The target is a CBS domain-containing protein from a Chloroflexota bacterium.

Target sequence: MIDYKPGKQAWYEENEPREGKAVDEIWIGDVAGSEVPTCSPTETIGDIRRRTGGWDTCVVVDSKGVVLGLLRKKELDADPKATAEQVMRPGPKTFRPNVTLEELLKSMRDHEIQTNSLVTTAEGRLLGVISRADAEATLAHEQAAETRTDS

Starting binder sequence: QPPPPPYYPSPAAYDYNFKRLEKYGDLDQIDYFFYWLYEEGKDDYEYYYYYFKKLKEEVEKLRKKKQ

Modelled complex:
């Protein structure tokens, strides 16, 4: 499995979706970016801010990369001597990589999410983040490039 | 049995936050933890409320032990 990487074109070719439906089922695991900062729960806010620069978000993960909590602007503005686990928000909800862009965007609209969603494995390991803007842009681009099937 | 929903906090994340309550918990932190869980998940799916209920039970056990 070391040669297998989710989202590779060889994977798509081997597991091509049913006629017409594959284009409409763009998976968020193939679109999500991995650039969001992460931290351990025992790091101090001061250390996290120094390492992450001006980011307004940091995902708290355990040693296996499982999402434990979230630091937003409020948490990152906390006492620099506090640890992440002392101030972090528990959760958030996360999405599995085989959720489609359409499903993600529906959930974002239903919950009025204007920012980012985390993509994780079923075990909760962080795989990446996808912004609402990027999800919308990707879907619009693919719809413009593909003709909808009537069948 | 239906597949799990496309998202939820993992059991490991819930276990960790329970241990976090024990490590830093006093009555004020326990109430704040409930507030955060309710605010983050109060309108979410059945699985999210299921984990809220389980965590509430565990926090109540901790409160009784600390009395």

All structures and binding effects here are predicted by computation, not measured in a laboratory.

## Round 1

The starting binder has no reliable placement on the target, so its residues have no assignable contacts. What happens with the binder mutations P6A, E40N and D44S?

The variant scores about level with the parent sequence, which is kept. Its placement is still uncertain.

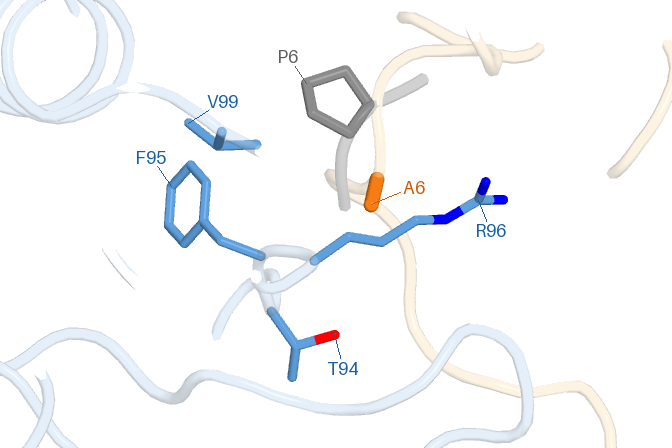
P6A is shown near target T94, F95, R96 and V99, with the old side chain gray, the new one orange and target residues blue. Here and below, any dashes link polar atoms that lie close in one sampled model; only those that persist from model to model count as bonds in the text.

## Round 2

How does the binder fare with P6Q in the opening loop, plus A13L and Y16M in the first helix?

The set is predicted to impair binding. Without a dependable model of either complex, contacts cannot explain why.

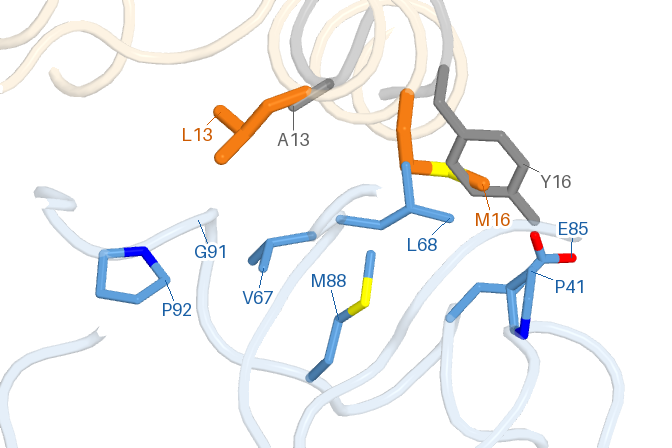
Y16M and A13L are shown with target V67, L68, E85 and M88.

## Round 3

What if A13L comes instead with P6L and R20K, which keeps a positive charge in the first helix?

This variant scores below the parent sequence and finds no clear binding position. A13L recurs, but is never isolated from other mutations.

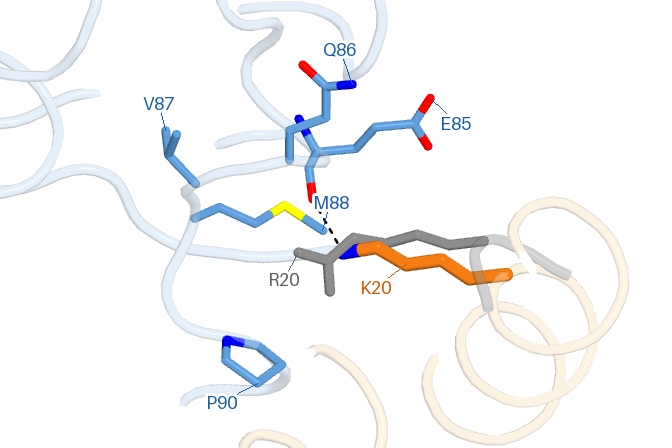
R20K is shown with target E85, M88 and P90.

## Round 4

What does A13P do by itself in the first helix?

It is predicted to impair binding, and the placement stays unresolved. Proline lacks a backbone amide hydrogen, so it may disturb the helix.

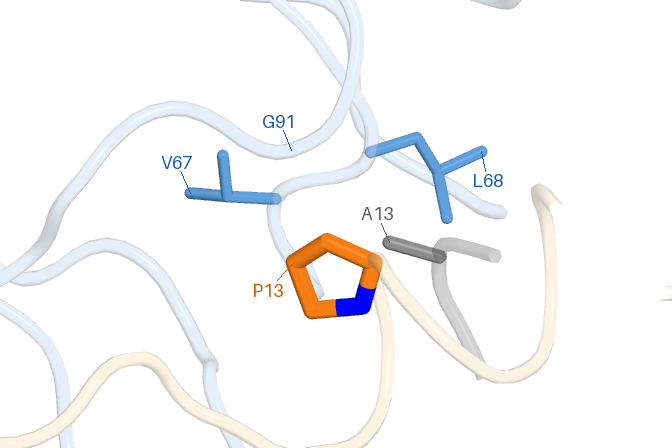
A13P is shown with target V67, L68 and G91.

## Round 5

Y8F removes a hydroxyl from an aromatic ring in the opening loop. Does that matter?

Predicted binding is essentially unchanged, with still no trustworthy placement. The starting design remains the parent sequence.

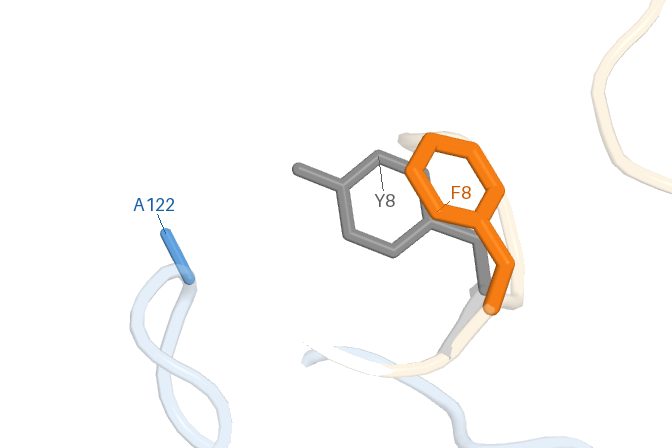
Y8F is shown with target A122.

## Round 6

What if Y8F is joined by neighboring P9I and by Y32E in the second helix?

The variant scores far above the parent sequence and replaces it, carrying all three mutations forward. The binder now has a defined position. Its F8 forms a backbone-to-backbone hydrogen bond with target T94 and rests against T94, R96 and A122. Binder I9 touches target K93, while binder E32 makes no lasting contact.

Since Y8F alone made no clear difference, P9I, Y32E or some combination is probably responsible. Replacing the rigid proline may let the loop lie along the target's backbone.

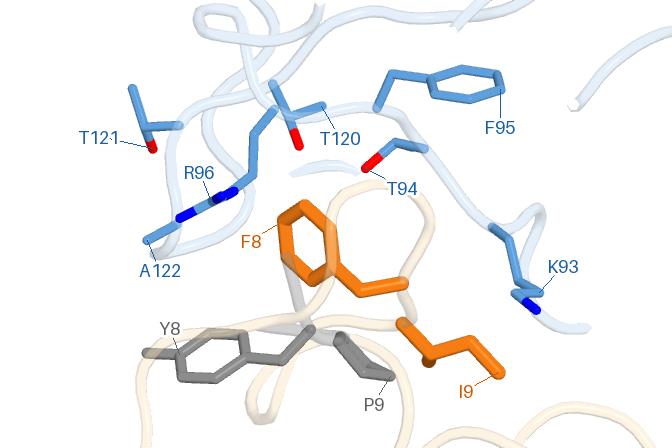
Y8F and P9I are shown in superimposed designs with target K93, T94, R96 and A122.

## Round 7

Binder Y7 lies against target K93, T94, F95, H111 and I113. Binder R20 touches target E85 and M88 and hydrogen bonds to their backbones, while binder Y45 has no stable contact. What follows from Y7P, R20L and Y45K?

Together they are predicted to impair binding greatly. P7 and K45 hold no steady contacts, and L20 only touches target E85. The binder shifts, losing backbone hydrogen bonds to target R96. Removing both a broad aromatic surface and arginine's hydrogen bond donors probably explains much of the drop.

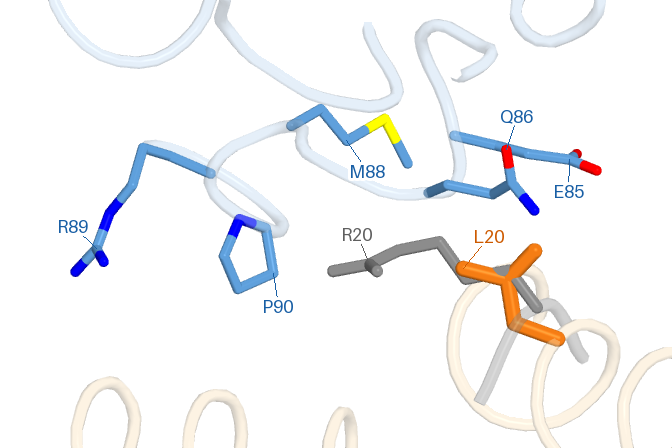
R20L is shown with target E85 and M88.

## Round 8

Binder W36, in the second helix, covers target P90 and G91. How does W36I fare alongside Y7E, at the well-connected loop tyrosine, and Y45P, away from the interface?

The variant scores below the parent sequence. E7 gains a salt bridge with target K93 and a hydrogen bond to S107, but loses T94, H111 and I113. I36 reaches only target P90, and P45 has no steady partner. The polar gains may not repay the lost ring contacts, though the proline could also contribute.

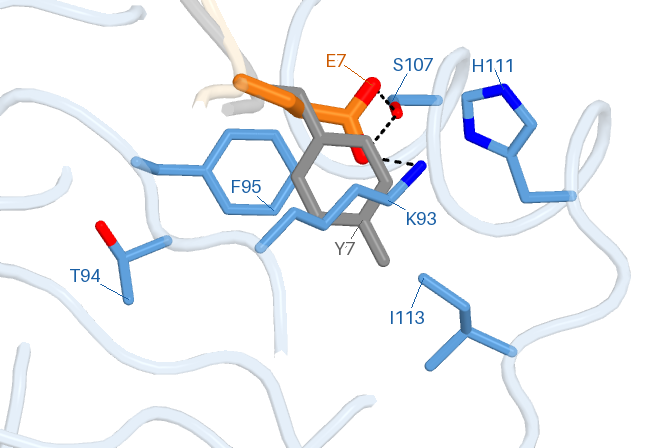
Y7E is shown with target K93, F95, S107, H111 and I113.

## Round 9

Binder Y45 makes no lasting contact with the target. What does Y45P do alone?

It is predicted to impair binding. P45 makes no lasting contact either, yet the binder moves, and its P4 and P6 lose backbone hydrogen bonds to target R96. Proline may alter the third helix and affect the interface indirectly, which could also account for some of round 8.

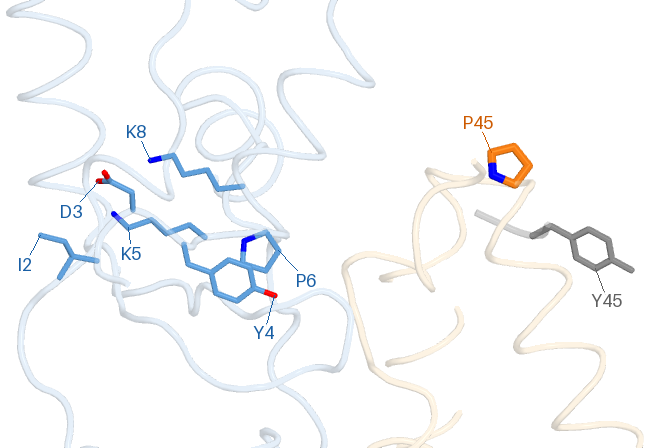
Y45P is shown with target residues including Y4, K5 and P6.

## Round 10

Binder F8 bonds to the backbone of target T94 and sits against T94, R96 and A122, whereas binder Y45 and Y49 have no steady partners. What comes of F8R, Y45F and Y49F?

The result scores far below the parent sequence and can no longer be placed reliably. F8R is the likeliest cause, since it swaps a hydrophobic ring for a positive charge beside target R96, but it is not isolated.

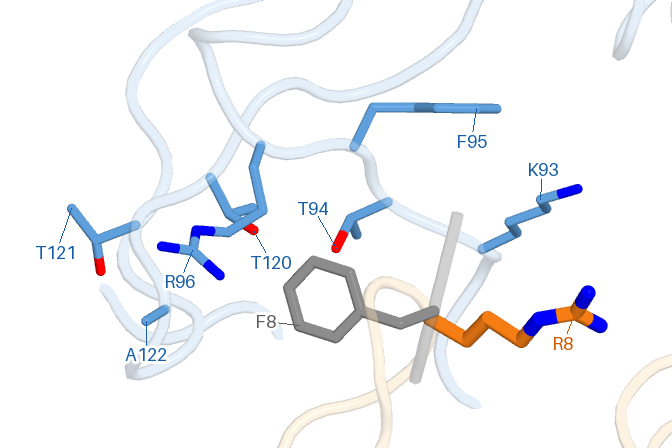
F8R is shown with target T94, R96 and A122.

## Round 11

Binder P11 only grazes target A122, and binder E46 has no stable contact. What if P11R and E46M accompany F8H, which puts a different ring beside target T94?

Binding is predicted to weaken. H8 retains a backbone hydrogen bond to target T94 but loses phenylalanine's close packing, and neither R11 nor M46 finds a steady partner. The binder also shifts. A smaller, more polar ring may fill this site poorly.

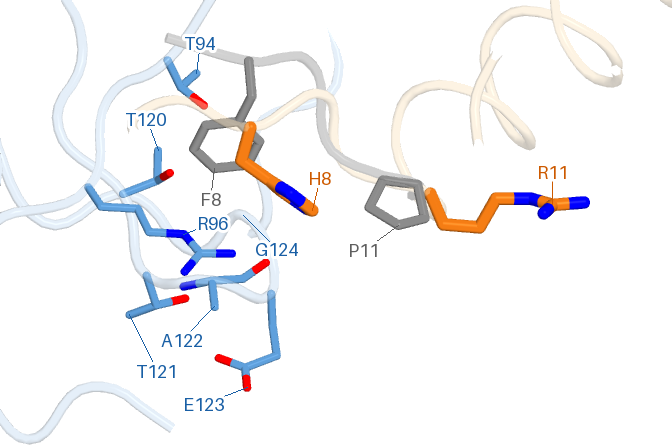
F8H and P11R are shown with target T94, R96 and A122.

## Round 12

Beside F8, binder I9 touches target K93. Binder Y16 contacts target P41, L68, E85 and M88 and hydrogen bonds to E85. What is the effect of F8W, I9A and Y16L?

The trio is predicted to impair binding severely, leaving no dependable placement. Tryptophan may be too bulky, alanine offers little surface, and leucine cannot make tyrosine's hydrogen bond. Any of these could be responsible.

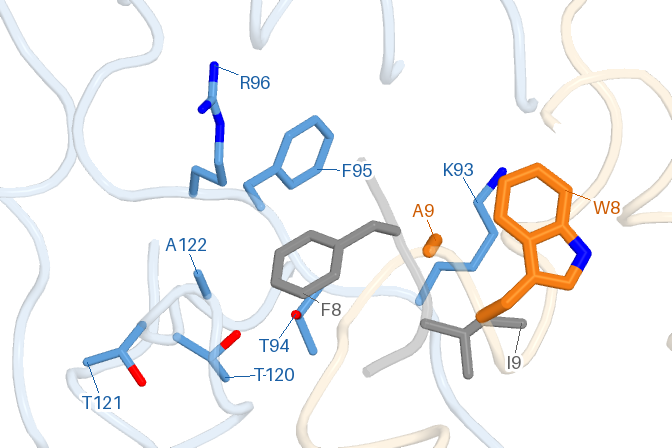
F8W and I9A are shown in superimposed designs with target K93, T94, R96 and A122.

## Round 13

Binder N17 hydrogen bonds to the backbone of target L68 and touches P90. In the binder's third helix, E46 has no steady contact and Y48 just brushes target K93. How do N17V, E46Q and Y48H fare?

They score far below the parent sequence, and the placement becomes uncertain. N17V is the main suspect, because valine's side chain cannot hydrogen bond, although the other mutations are not ruled out.

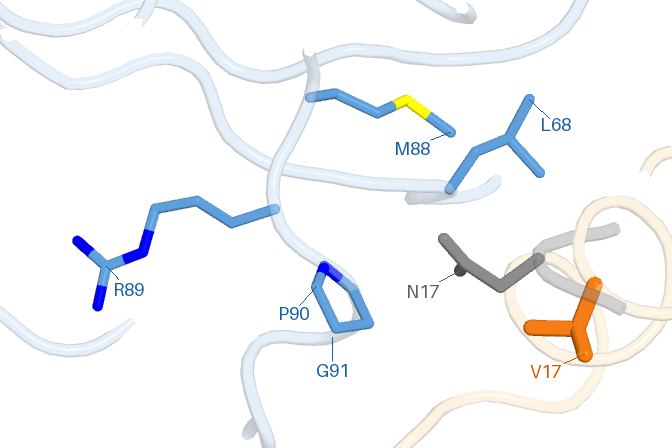
N17V is shown in superimposed designs with target L68 and P90.

## Round 14

Binder P4 rests against target R96 and A122, and its backbone hydrogen bonds to R96. What happens when P4E puts a negative charge here?

The mutation is predicted to impair binding. E4 forms a salt bridge with target R96, but proline's contacts disappear and the binder shifts. Its Y7 and F8 both lose packing against target T94. Proline's stiffness may help position the loop, and an exposed salt bridge seems not to compensate.

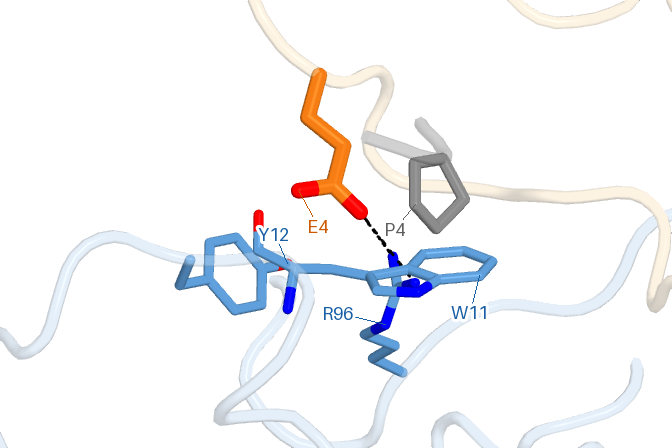
P4E is shown in superimposed designs with target W11, Y12 and R96.

## Round 15

Binder A13 makes only slight contact with target V67 and L68. What does A13M change?

It is predicted to improve binding, and the variant becomes the parent sequence. M13 nestles against target V67, L68, P90 and G91, although binder Y24 loses a hydrogen bond to target E85. Flexible, helix-friendly methionine probably fills hydrophobic space that alanine left open. The earlier leucine variants carried other mutations and lacked a defined placement, so they do not show that only methionine fits.

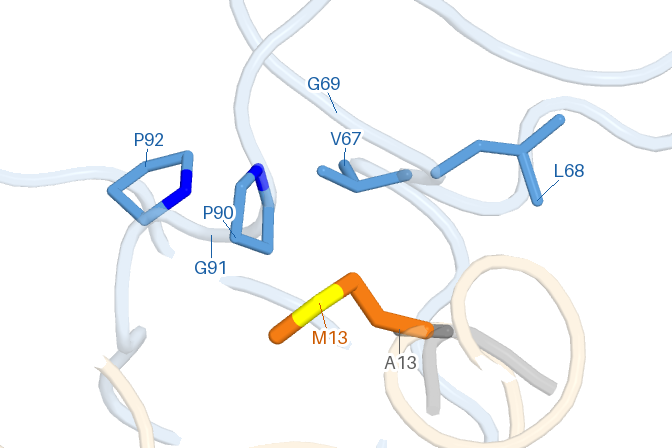
A13M is shown with target V67, L68, P90 and G91.

## Round 16

Binder P6 touches target V99, binder Y7 still spans target K93, T94, F95, H111 and I113, and binder Q29 skims target Q86. What do P6K, Y7E and Q29L yield?

This variant scores far below the parent sequence. K6 keeps the contact with target V99 and adds hydrogen bonds to the backbones of R96 and N98, while L29 has no steady partner. E7 hydrogen bonds to target S107 but again loses T94, H111 and I113. As in round 8, new polar contacts appear unable to replace the ring, though Y7E is never tested alone.

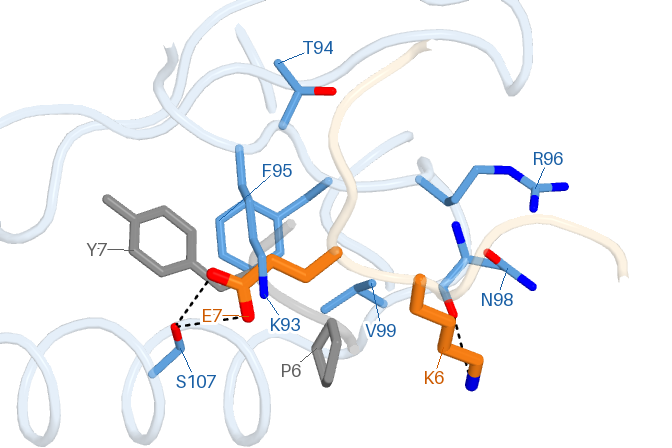
Y7E and P6K are shown with target K93, F95, R96, V99 and S107.

## The resulting design

The best design comes from round 15 and carries Y8F, P9I, A13M and Y32E. It scores far above the start and has a confidently predicted interface.

Final binder sequence: QPPPPPYFISPAMYDYNFKRLEKYGDLDQIDEFFYWLYEEGKDDYEYYYYYFKKLKEEVEKLRKKKQ

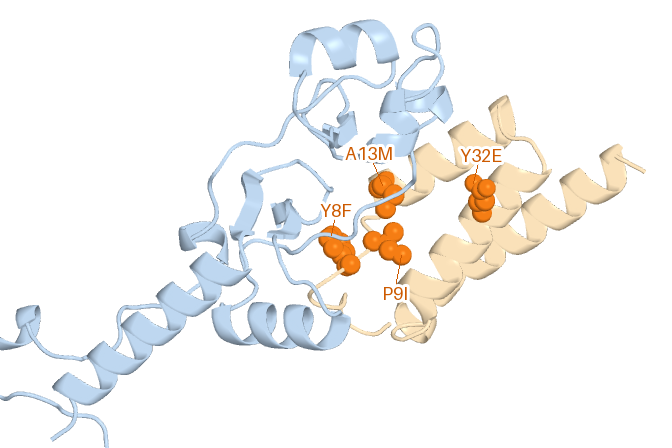
The whole final complex shows the target in pale blue and the binder in pale orange, with side chains that differ from the start as orange spheres.

The predictions favor a binder loop running along target K93 to R96, held by backbone hydrogen bonds. That loop appears to need proline at position 4, an aromatic ring at 7 against target F95, H111 and I113, and phenylalanine at 8 beside target A122. Isoleucine at 9 adds contact with target K93.

In the first helix, they favor hydrophobic methionine at 13, with Y16, N17 and R20 supplying hydrogen bonds to target E85 and the backbones of L68 and M88. In the second, aromatic F33 and W36 cover target P90, while acidic E32 and E40 pair with target R89 and K93 in the final model. Support is firmest for positions 4 and 13, whose mutations were isolated.

The predictions disfavor trading rings for charges, removing side chains that bond to the target's backbone, and placing proline at helical positions 13 or 45.